Nanobody variants against a DUF4136 domain-containing protein

The target is a DUF4136 domain-containing protein from Pseudomonadota, possibly a single domain of it.

Target sequence: MLLAPAAVAHSPWGQYTVYRQKHLLILSSKTDPDSYPYSEVLVDAINREEPRAKARAARAKNIDRCYNLILTNQMQFMLLPRQTTNAMRENTGQFSDREALPIKTMYEFGNLVLSVRSDMEDNIVRVVTYSILEQLDKLPNASNPEEMLKIDSVHGESLTAIRKFLAEHRKS

Starting nanobody (both chains are numbered sequentially): EVQLVESGGGLVQPGRSLTLSCAASGFTVSDAFMGWYRQAPGKQRELVAAIVRDSTNYADSVKGRFTISRDNAKNSIYLQMNSLRPEDTALYYCAAYPRGETPDYWGQGTQVTVSS

Computed backbone of the complex, before any changes:
Amino acid sequence: MLLAPAAVAHSPWGQYTVYRQKHLLILSSKTDPDSYPYSEVLVDAINREEPRAKARAARAKNIDRCYNLILTNQMQFMLLPRQTTNAMRENTGQFSDREALPIKTMYEFGNLVLSVRSDMEDNIVRVVTYSILEQLDKLPNASNPEEMLKIDSVHGESLTAIRKFLAEHRKS
Amino acid sequence: EVQLVESGGGLVQPGRSLTLSCAASGFTVSDAFMGWYRQAPGKQRELVAAIVRDSTNYADSVKGRFTISRDNAKNSIYLQMNSLRPEDTALYYCAAYPRGETPDYWGQGTQVTVSS
């Protein structure tokens, strides 16, 4: 069962699997009652479009642990409420005496924000965002893609995927 | 042959409750993403409740009022709708997305009308 080198080179998940993790882990907190249950729906949607991502929901015991796991690059994707995510990114509120997390927004689902470390590979961010867009009808409270274009903190590759999606679905 | 058969819709007064049922055949409901969708006249269809594995999720507009549940023995899912409002008026659909390469499946819909 050997993948051809060219197929691995063209697949963002081949590189991700070899160099970073065997699973795309989306981190949430046990102290937030909404984010972990939502992350189960989210990973299912991602895996339906991109089964090689092998996405899984993960959760830490509390918000401080989530912060530390992202800061130290042990986890790269996080699903938490908007206020908490903003406080982490902007080092405000309960995080005002800490480093700002190097994260960008990938997509929003009502009050929940999926974020990713800024140093995540561009092609992974683009593919994951597009997978979400293809599954919007299975994602409760998912933001309209047009509304996402207005959010300053959105990752550039997520914007690219959103614009491509809108162009394809406006014309079809 | 996959089938989804919805029932339980009707006309009710605001503040009252209804339970929708969706009986599935041709696949096992515990192996699938299952959801309740609704479509009001002139609006796009929206997902109001979903169940996958042990997790349930709700649209903000129904959270706290609606409850999705699954009965594996009856191979069915349910939507308990409490504190109904006129804006809940819609055609309600059961949908299933079984694991694997199976196509998406939809029921015929059951009408819920909330009016005084």
């Amino acid at each position: 069962m050997l993948l051809a080198p060219a197929a691995v080179a063209h697949s963002p998940w081949g590189q991700y699997t070899v160099y970073r993790q065997k699973h795309l882990l989306i981190l949430s907190s046990k102290t937030d009652p909404d984010s972990y249950p939502y992350s189960e729906v989210l990973v299912d949607a991602i895996n339906r479009e991109e089964p090689r991502a092998k996405a899984r929901a993960a959760r830490a015991k509390n918000i401080d642990r989530c912060y530390n796991l992202i800061l130290t690059n042990q986890m790269q994707f996080m699903l938490l409420p908007r206020q908490t995510t903003n406080a982490m990114r902007e080092n405000t509120g309960q995080f005002s005496d800490r480093e700002a997390l190097p994260i960008k927004t990938m997509y929003e689902f009502g009050n929940l924000v999926l974020s990713v470390r800024s140093d995540m590979e561009d092609n992974i961010v683009r593919v994951v965002t597009y997978s979400i867009l293809e599954q919007l009808d299975k994602l409760p409270n998912a933001s309209n893609p047009e509304e996402m274009l207005k959010i300053d903190s959105v990752h550039g590759e997520s914007l690219t995927a959103i614009r491509k999606f809108l162009a394809e679905h406006r014309k079809s | 042959e996959v089938q989804l058969v919805e029932s339980g819709g009707g006309l009710v007064q605001p503040g009252r409750s209804l339970t929708l049922s969706c009986a599935a055949s041709g696949f096992t409901v515990s192996d699938a993403f299952m959801g309740w969708y609704r479509q009001a006249p002139g609006k796009q269809r929206e997902l109001v409740a979903a169940i996958v594995r042990d997790s349930t999720n709700y649209a903000d507009s129904v959270k706290g009022r609606f409850t999705i549940s699954r009965d594996n023995a009856k191979n069915s899912i349910y939507l308990q709708m409490n504190s109904l409002r006129p804006e809940d008026t819609a055609l309600y659909y059961c949908a299933a997305y079984p694991r694997g390469e199976t196509p998406d499946y939809w029921g015929q819909g059951t009408q819920v009308t909330v009016s005084s």

Nothing here is measured: the structures are predictions, and each effect on binding is a computed judgement of the modelled interface.

Design 1 makes two replacements in the starting nanobody, the initial reference: N to S at position 57 in CDR2 and D to Q at position 104 in CDR3. N57 hydrogen-bonds to the backbone of target P37 and Y38 and rests against Y38 and V41, while D104 forms a salt bridge with target K138. The predicted effect is strongly negative, and the binder has no reliable placement. Losing either set of polar contacts could be responsible.

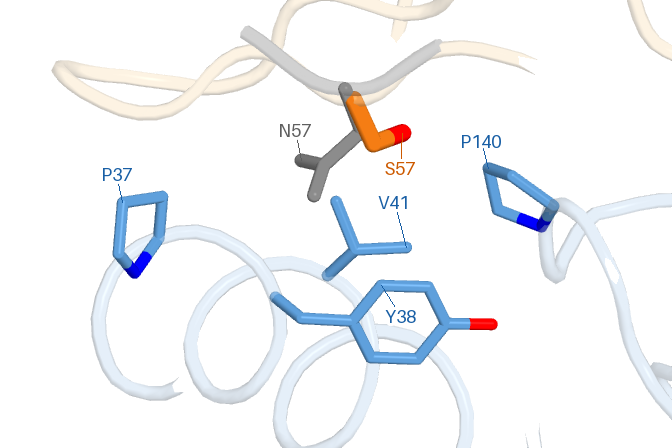
N to S at position 57, overlaid on the reference pose near target P37, Y38, V41 and P140, with the old side chain gray, the new one orange and target residues blue. Only one of the repeated predictions is pictured each time, with dashes for its possible hydrogen bonds; the text counts only contacts that most of the models share.

Design 2 changes R to W at position 53 and S to Y at position 55, both in CDR2. R53 makes a salt bridge with target E40 and hydrogen-bonds to its backbone, and S55 lies against target P37 and E40. The pair has a large negative predicted effect and leaves the pose uncertain. The missing positive charge, the bulk of the rings, or both may be at fault.

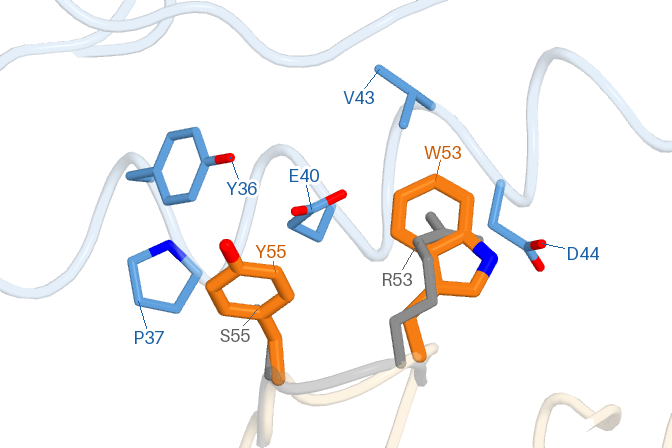
R to W at position 53 and S to Y at position 55, overlaid on the reference pose near target P37, E40 and D44.

Design 3 changes E to T at position 101 and P to A at position 103, CDR3 sites with no consistent target contact. The predicted effect is strongly positive, and this design becomes the reference. T101 makes a backbone hydrogen bond to target R48, while A103 stays out of steady contact. Binder R99 gains a salt bridge with target D44, although R53 loses its hydrogen bond to the target E40 backbone and N57 leaves target V41. Removing a charge and a proline may let the loop settle differently, but their contributions cannot be separated.

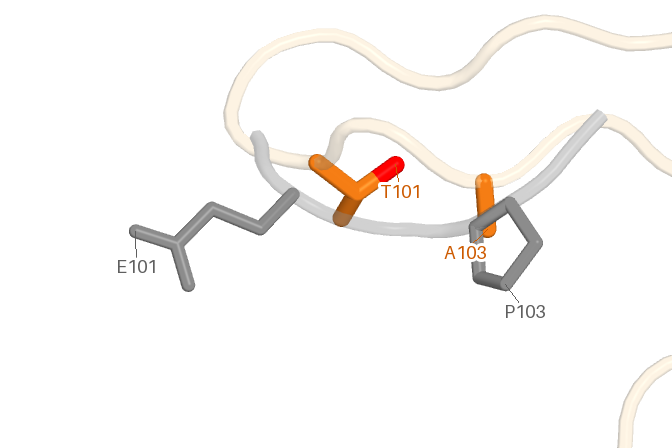
E to T at position 101 and P to A at position 103, with no target residue near enough to draw.

Design 4 combines F to T at position 33 in CDR1 with P to D at position 98 in CDR3. F33 sits against target V41 and K138, and the P98 backbone hydrogen-bonds to target R48. The prediction is strongly negative, with no dependable pose. Threonine offers less nonpolar surface, and aspartate may loosen the loop or repel target D44.

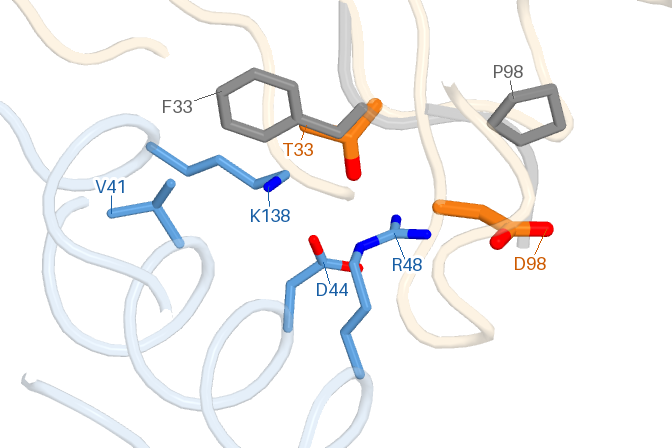
F to T at position 33 and P to D at position 98, overlaid on the reference pose near target V41, D44, R48 and K138.

Design 5 changes only F to E at position 33, replacing the ring that meets target V41 and K138. The predicted effect is again strongly negative, and the binder cannot be placed with confidence. A carboxylate is probably costly to bury beside the target's valine, even with a lysine nearby.

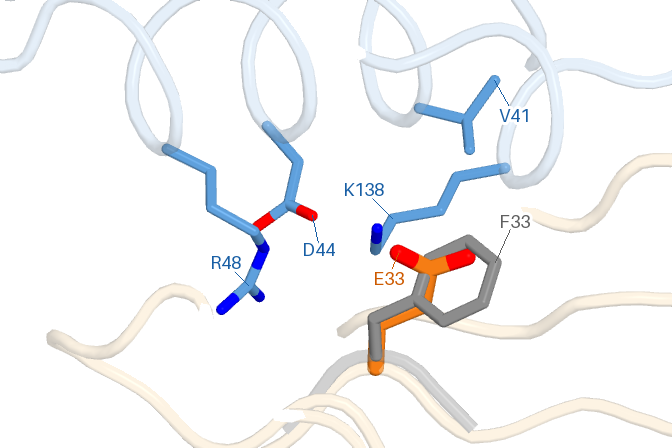
F to E at position 33, overlaid on the reference pose near target V41, D44, R48 and K138.

Design 6 changes A to W at position 59 in CDR2, where alanine only grazes target P140 and N141. A large negative effect is predicted. W59 presses against both residues, binder R53 gains a salt bridge with target D44, and N57 regains target V41. However, binder Y97 and P98 lose their backbone hydrogen bonds to target R48. The large ring may tilt the nanobody, adding local contact at the expense of CDR3.

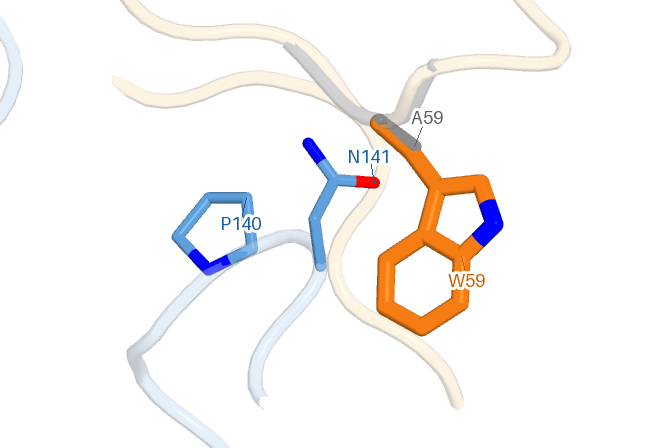
A to W at position 59, beside target P140 and N141.

Design 7 changes Y to D at position 97 in CDR3. Y97 lies against target R48 and K138 and makes a backbone hydrogen bond to R48. The predicted effect is strongly negative, and no trustworthy pose emerges. Although these target residues are positively charged, their long side chains seem to suit a broad ring better than a short acid.

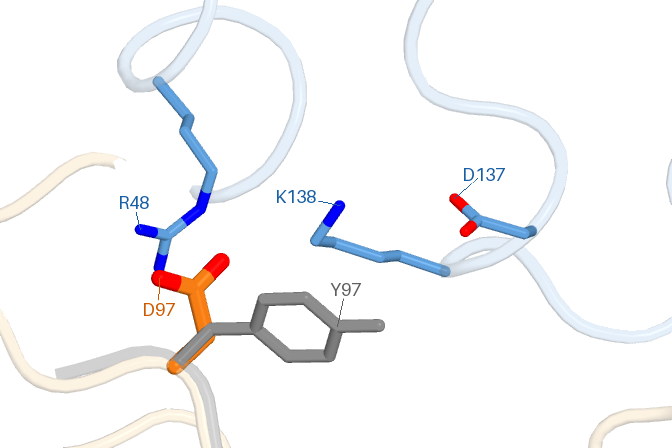
Y to D at position 97, overlaid on the reference pose near target R48, D137 and K138.

Design 8 pairs V to Y at position 52 in CDR2 with Y to F at position 97. V52 nestles against E40, V41 and D44 on a target helix, and Y97 contacts target R48 and K138. Together they have a strongly negative predicted effect, leaving the placement unresolved. Crowding at position 52 is a plausible cause, since the other replacement removes only a hydroxyl.

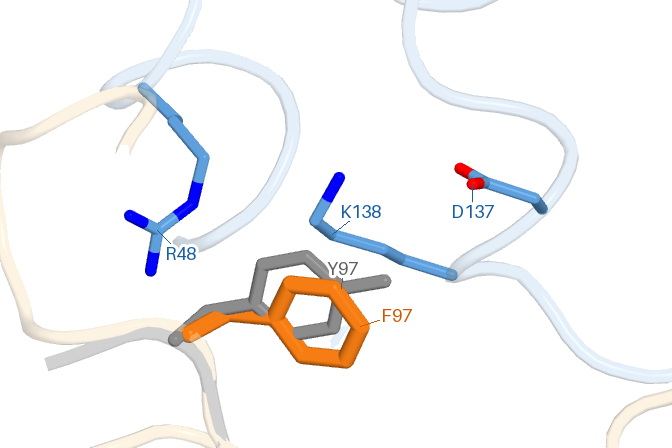
Y to F at position 97, overlaid on the reference pose near target R48, D137 and K138.

Design 9 changes V to M at position 52 and P to D at position 98. The valine touches target E40, V41 and D44, and the proline's backbone bonds to target R48. Here too the predicted effect is strongly negative, without a reliable pose. Methionine may be too long, but D98 also appears in design 4 and could account for the loss itself.

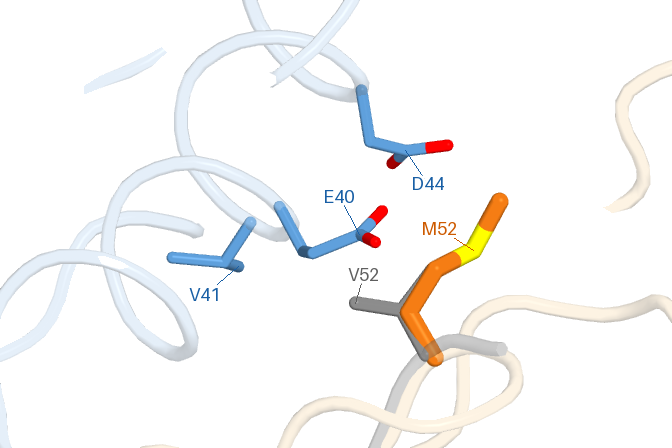
V to M at position 52, overlaid on the reference pose near target E40, V41 and D44.

Design 10 changes N to A at position 57. In the reference, N57 hydrogen-bonds to the backbone of target P37 and Y38 and leans on Y38. The predicted effect is positive, and the replacement is carried into the reference. A57 fits against target Y38 and P140, while binder F33 loses target V41 and R99 loses its salt bridge with target D44. A methyl group may suit these rings better than an amide that must shed water. This also makes Q104 the likelier problem in design 1, though serine may behave differently from alanine.

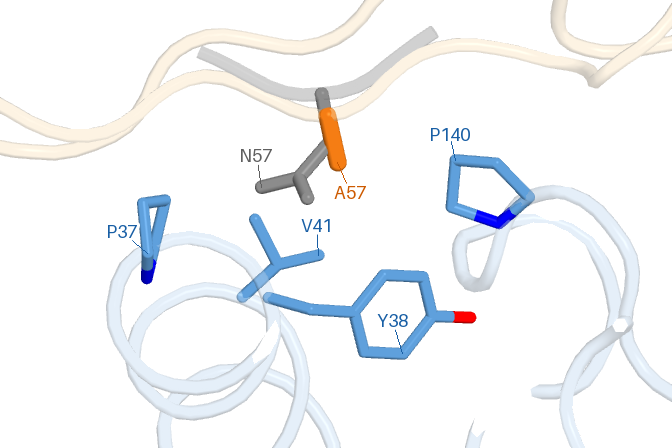
N to A at position 57, with target P37, Y38, V41 and P140.

Design 11 changes F to L at position 33 and Y to F at position 97. Both old rings touch target K138, and the Y97 backbone bonds to target R48. The pair gives a positive predicted effect and becomes part of the reference. L33 meets target V41, and F97 keeps the tyrosine's contacts while also resting on target R48. Binder A50 now reaches target V41, and target D44 gains a salt bridge from R53 and contact from R99. Slightly smaller nonpolar side chains may allow closer seating, though neither replacement can be credited alone. The tolerance of F97 here points to Y52 as the trouble in design 8.

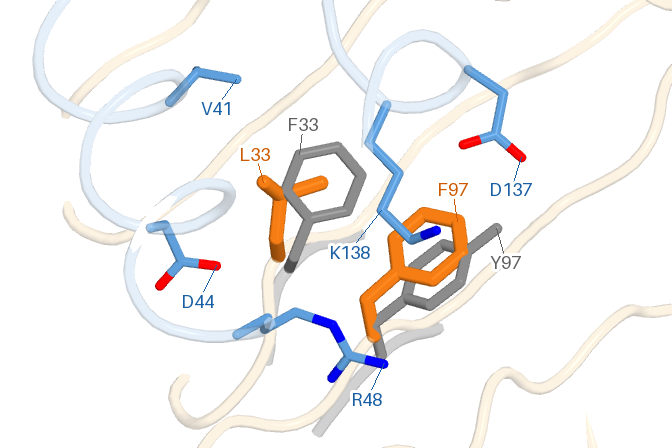
F to L at position 33 and Y to F at position 97, with target V41, D44, R48 and K138.

Design 12 changes L to H at position 33, which contacts target V41, and F to K at position 97, which contacts target R48 and K138. The effect is predicted to be strongly negative. Both new residues touch target K138, H33 hydrogen-bonds to its backbone, and K97 keeps the backbone bond to target R48. Binder A50, V52 and P98 lose contacts with target V41, E40 and R48, respectively. Polar side chains probably weaken the nonpolar patch, and the lysine adds positive charge between basic target residues.

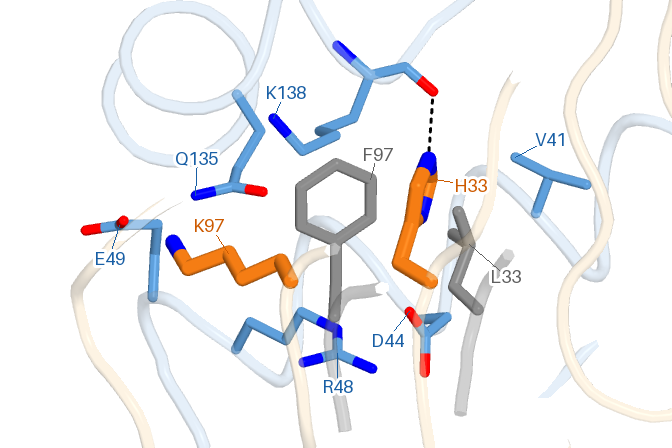
L to H at position 33 and F to K at position 97, with target V41, D44, R48 and K138.

Design 13 changes T to Y at position 56 in CDR2 and P to Q at position 98. T56 only brushes target P37 and Y38, and P98 bonds through its backbone to target R48. The predicted effect is negative. Y56 remains peripheral and Q98 keeps the backbone bond, but binder R99 no longer lies against target D44. Proline may help shape the loop, although the contacts explain little here.

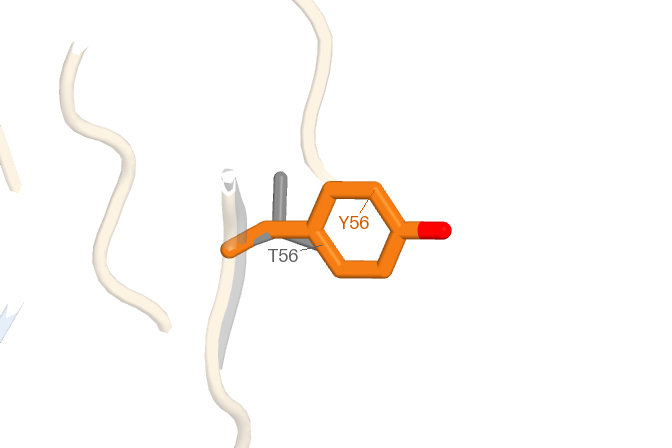
T to Y at position 56, with no target residue near enough to draw.

Design 14 changes L to Y at position 33 and R to L at position 99 in CDR3. L33 touches target V41, while R99 rests on target D44 and forms a salt bridge with it. A strongly negative predicted effect follows. Y33 contacts target V41 and K138 and hydrogen-bonds to the K138 backbone, and L99 touches target D44 without pairing with its charge. Binder A50 and V52 lose target V41 and D44, respectively, and F97 loses its backbone bond to target R48. The lost charge or the larger ring may unseat the interface.

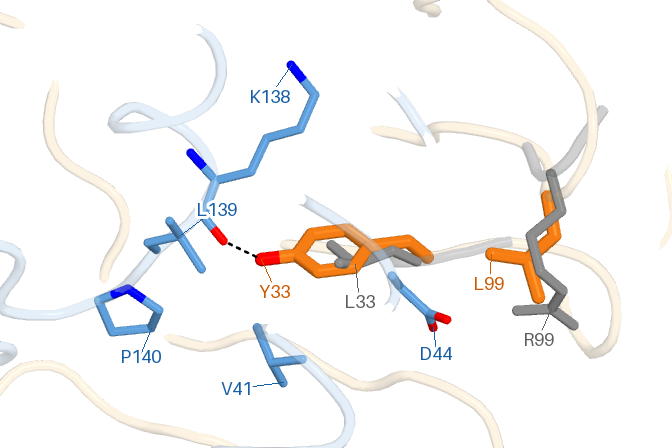
L to Y at position 33 and R to L at position 99, with target V41, D44 and K138.

Design 15 changes T to Q at position 102 and D to E at position 104, both in CDR3. The T102 backbone bonds to target R48, and D104 forms salt bridges with target R48 and K138. The predicted effect is about neutral, so the reference stays. Q102 keeps its bond and adds another to the target R48 backbone. E104 retains the bridge to K138 alone and comes near the like-charged target D137, while binder R53 and R99 lose their bridges to target D44. Gains and losses may roughly cancel.

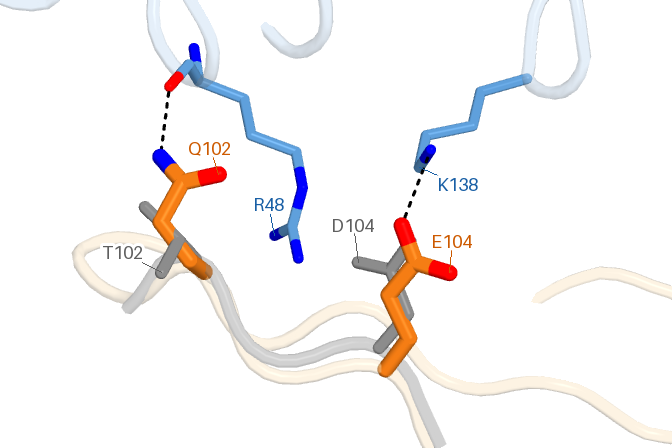
T to Q at position 102 and D to E at position 104, with target R48 and K138.

Design 16 changes S to V at position 55 and T to I at position 56. S55 sits against target P37 and E40, and T56 skims target P37 and Y38. The prediction is a large negative effect. V55 keeps the serine's contacts and I56 stays marginal, but binder L33 and A50 lose target V41, and V52 loses target E40. A branched side chain at position 55 may wedge CDR2 away from the helix.

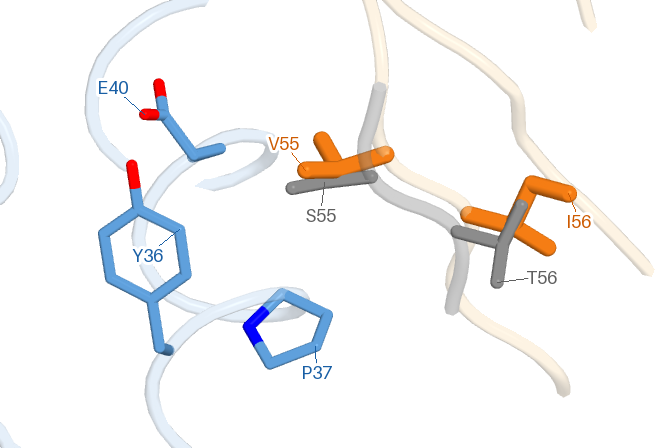
S to V at position 55 and T to I at position 56, with target Y36, P37 and E40.

Design 17 changes S to I at position 55, next to target P37 and E40, and R to L at position 99, a salt-bridge partner of target D44. The predicted effect is strongly negative. Both new residues touch the same neighbours, but that bridge is gone, and binder A50, V52 and T102 lose contacts with target V41, D44 and R48, respectively. Extra bulk at position 55 and lost charge at position 99 are both plausible causes.

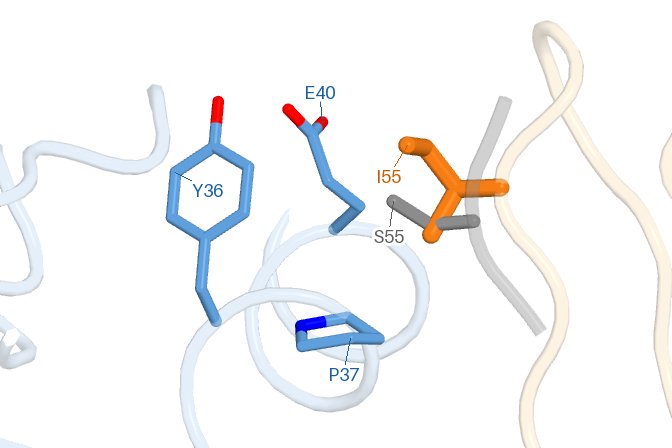
S to I at position 55, with target Y36, P37 and E40.

Design 18 changes D to W at position 104, where aspartate pairs with target R48 and K138. This single replacement has a strongly negative predicted effect and yields no convincing pose. Tryptophan cannot form those salt bridges and may also crowd the site.

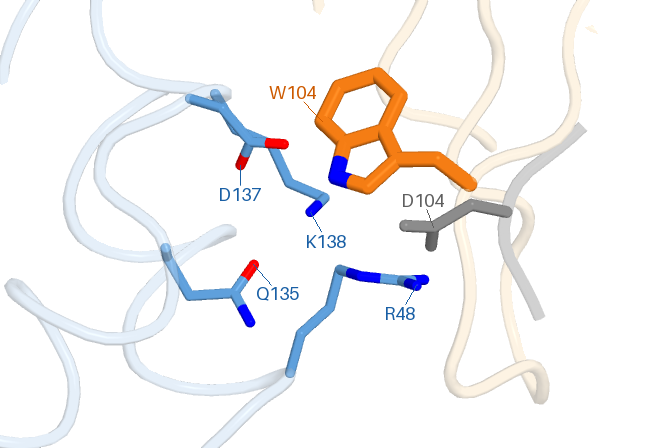
D to W at position 104, overlaid on the reference pose near target R48, Q135, D137 and K138.

Design 11 is the best overall, with a confidently modelled interface and a strongly positive predicted effect relative to the start. It carries F to L at position 33, N to A at position 57, Y to F at position 97, E to T at position 101 and P to A at position 103.

Final sequence: EVQLVESGGGLVQPGRSLTLSCAASGFTVSDALMGWYRQAPGKQRELVAAIVRDSTAYADSVKGRFTISRDNAKNSIYLQMNSLRPEDTALYYCAAFPRGTTADYWGQGTQVTVSS

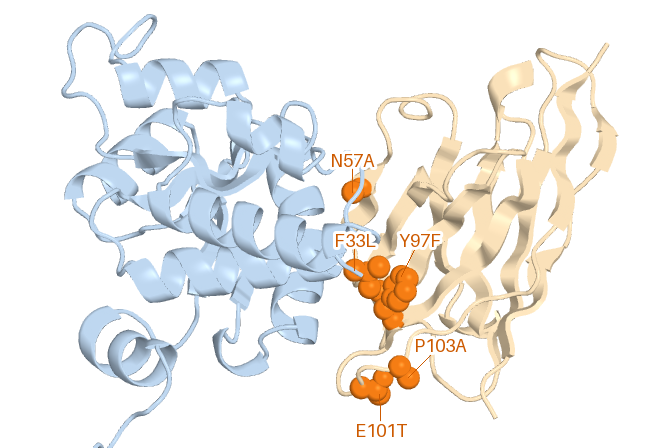
The whole final complex, with the target pale blue, the binder pale orange and side chains that differ from the start as orange spheres.

The predictions favor a binder that sits close against the target helix around P37 to D44 while CDR3 holds target R48 and K138. Along the helix they favor compact binder residues (L33, A50, V52, S55 and A57), with R53 and R99 pairing with the acidic patch of target E40 and D44. In CDR3 they favor an aromatic ring at position 97, an acid at 104, and a loop containing P98, T101 and A103 that presents its backbone to target R48. Binder Y37, L47, Y58 and D60 hold the target loop from D137 to N141, and binder K63 pairs with target D34; like A50, these positions are never varied.

The predictions argue against acids at binder positions 33 and 97 and tryptophan at 59 or 104. Less certainly, because the evidence comes from paired replacements, they also disfavor larger side chains at 52 and 55, polar residues at 33, lysine at 97, and removal of R53, P98 or R99. A new local contact does not appear to be worth loosening the binder's fit on target V41 or its backbone bonds to target R48.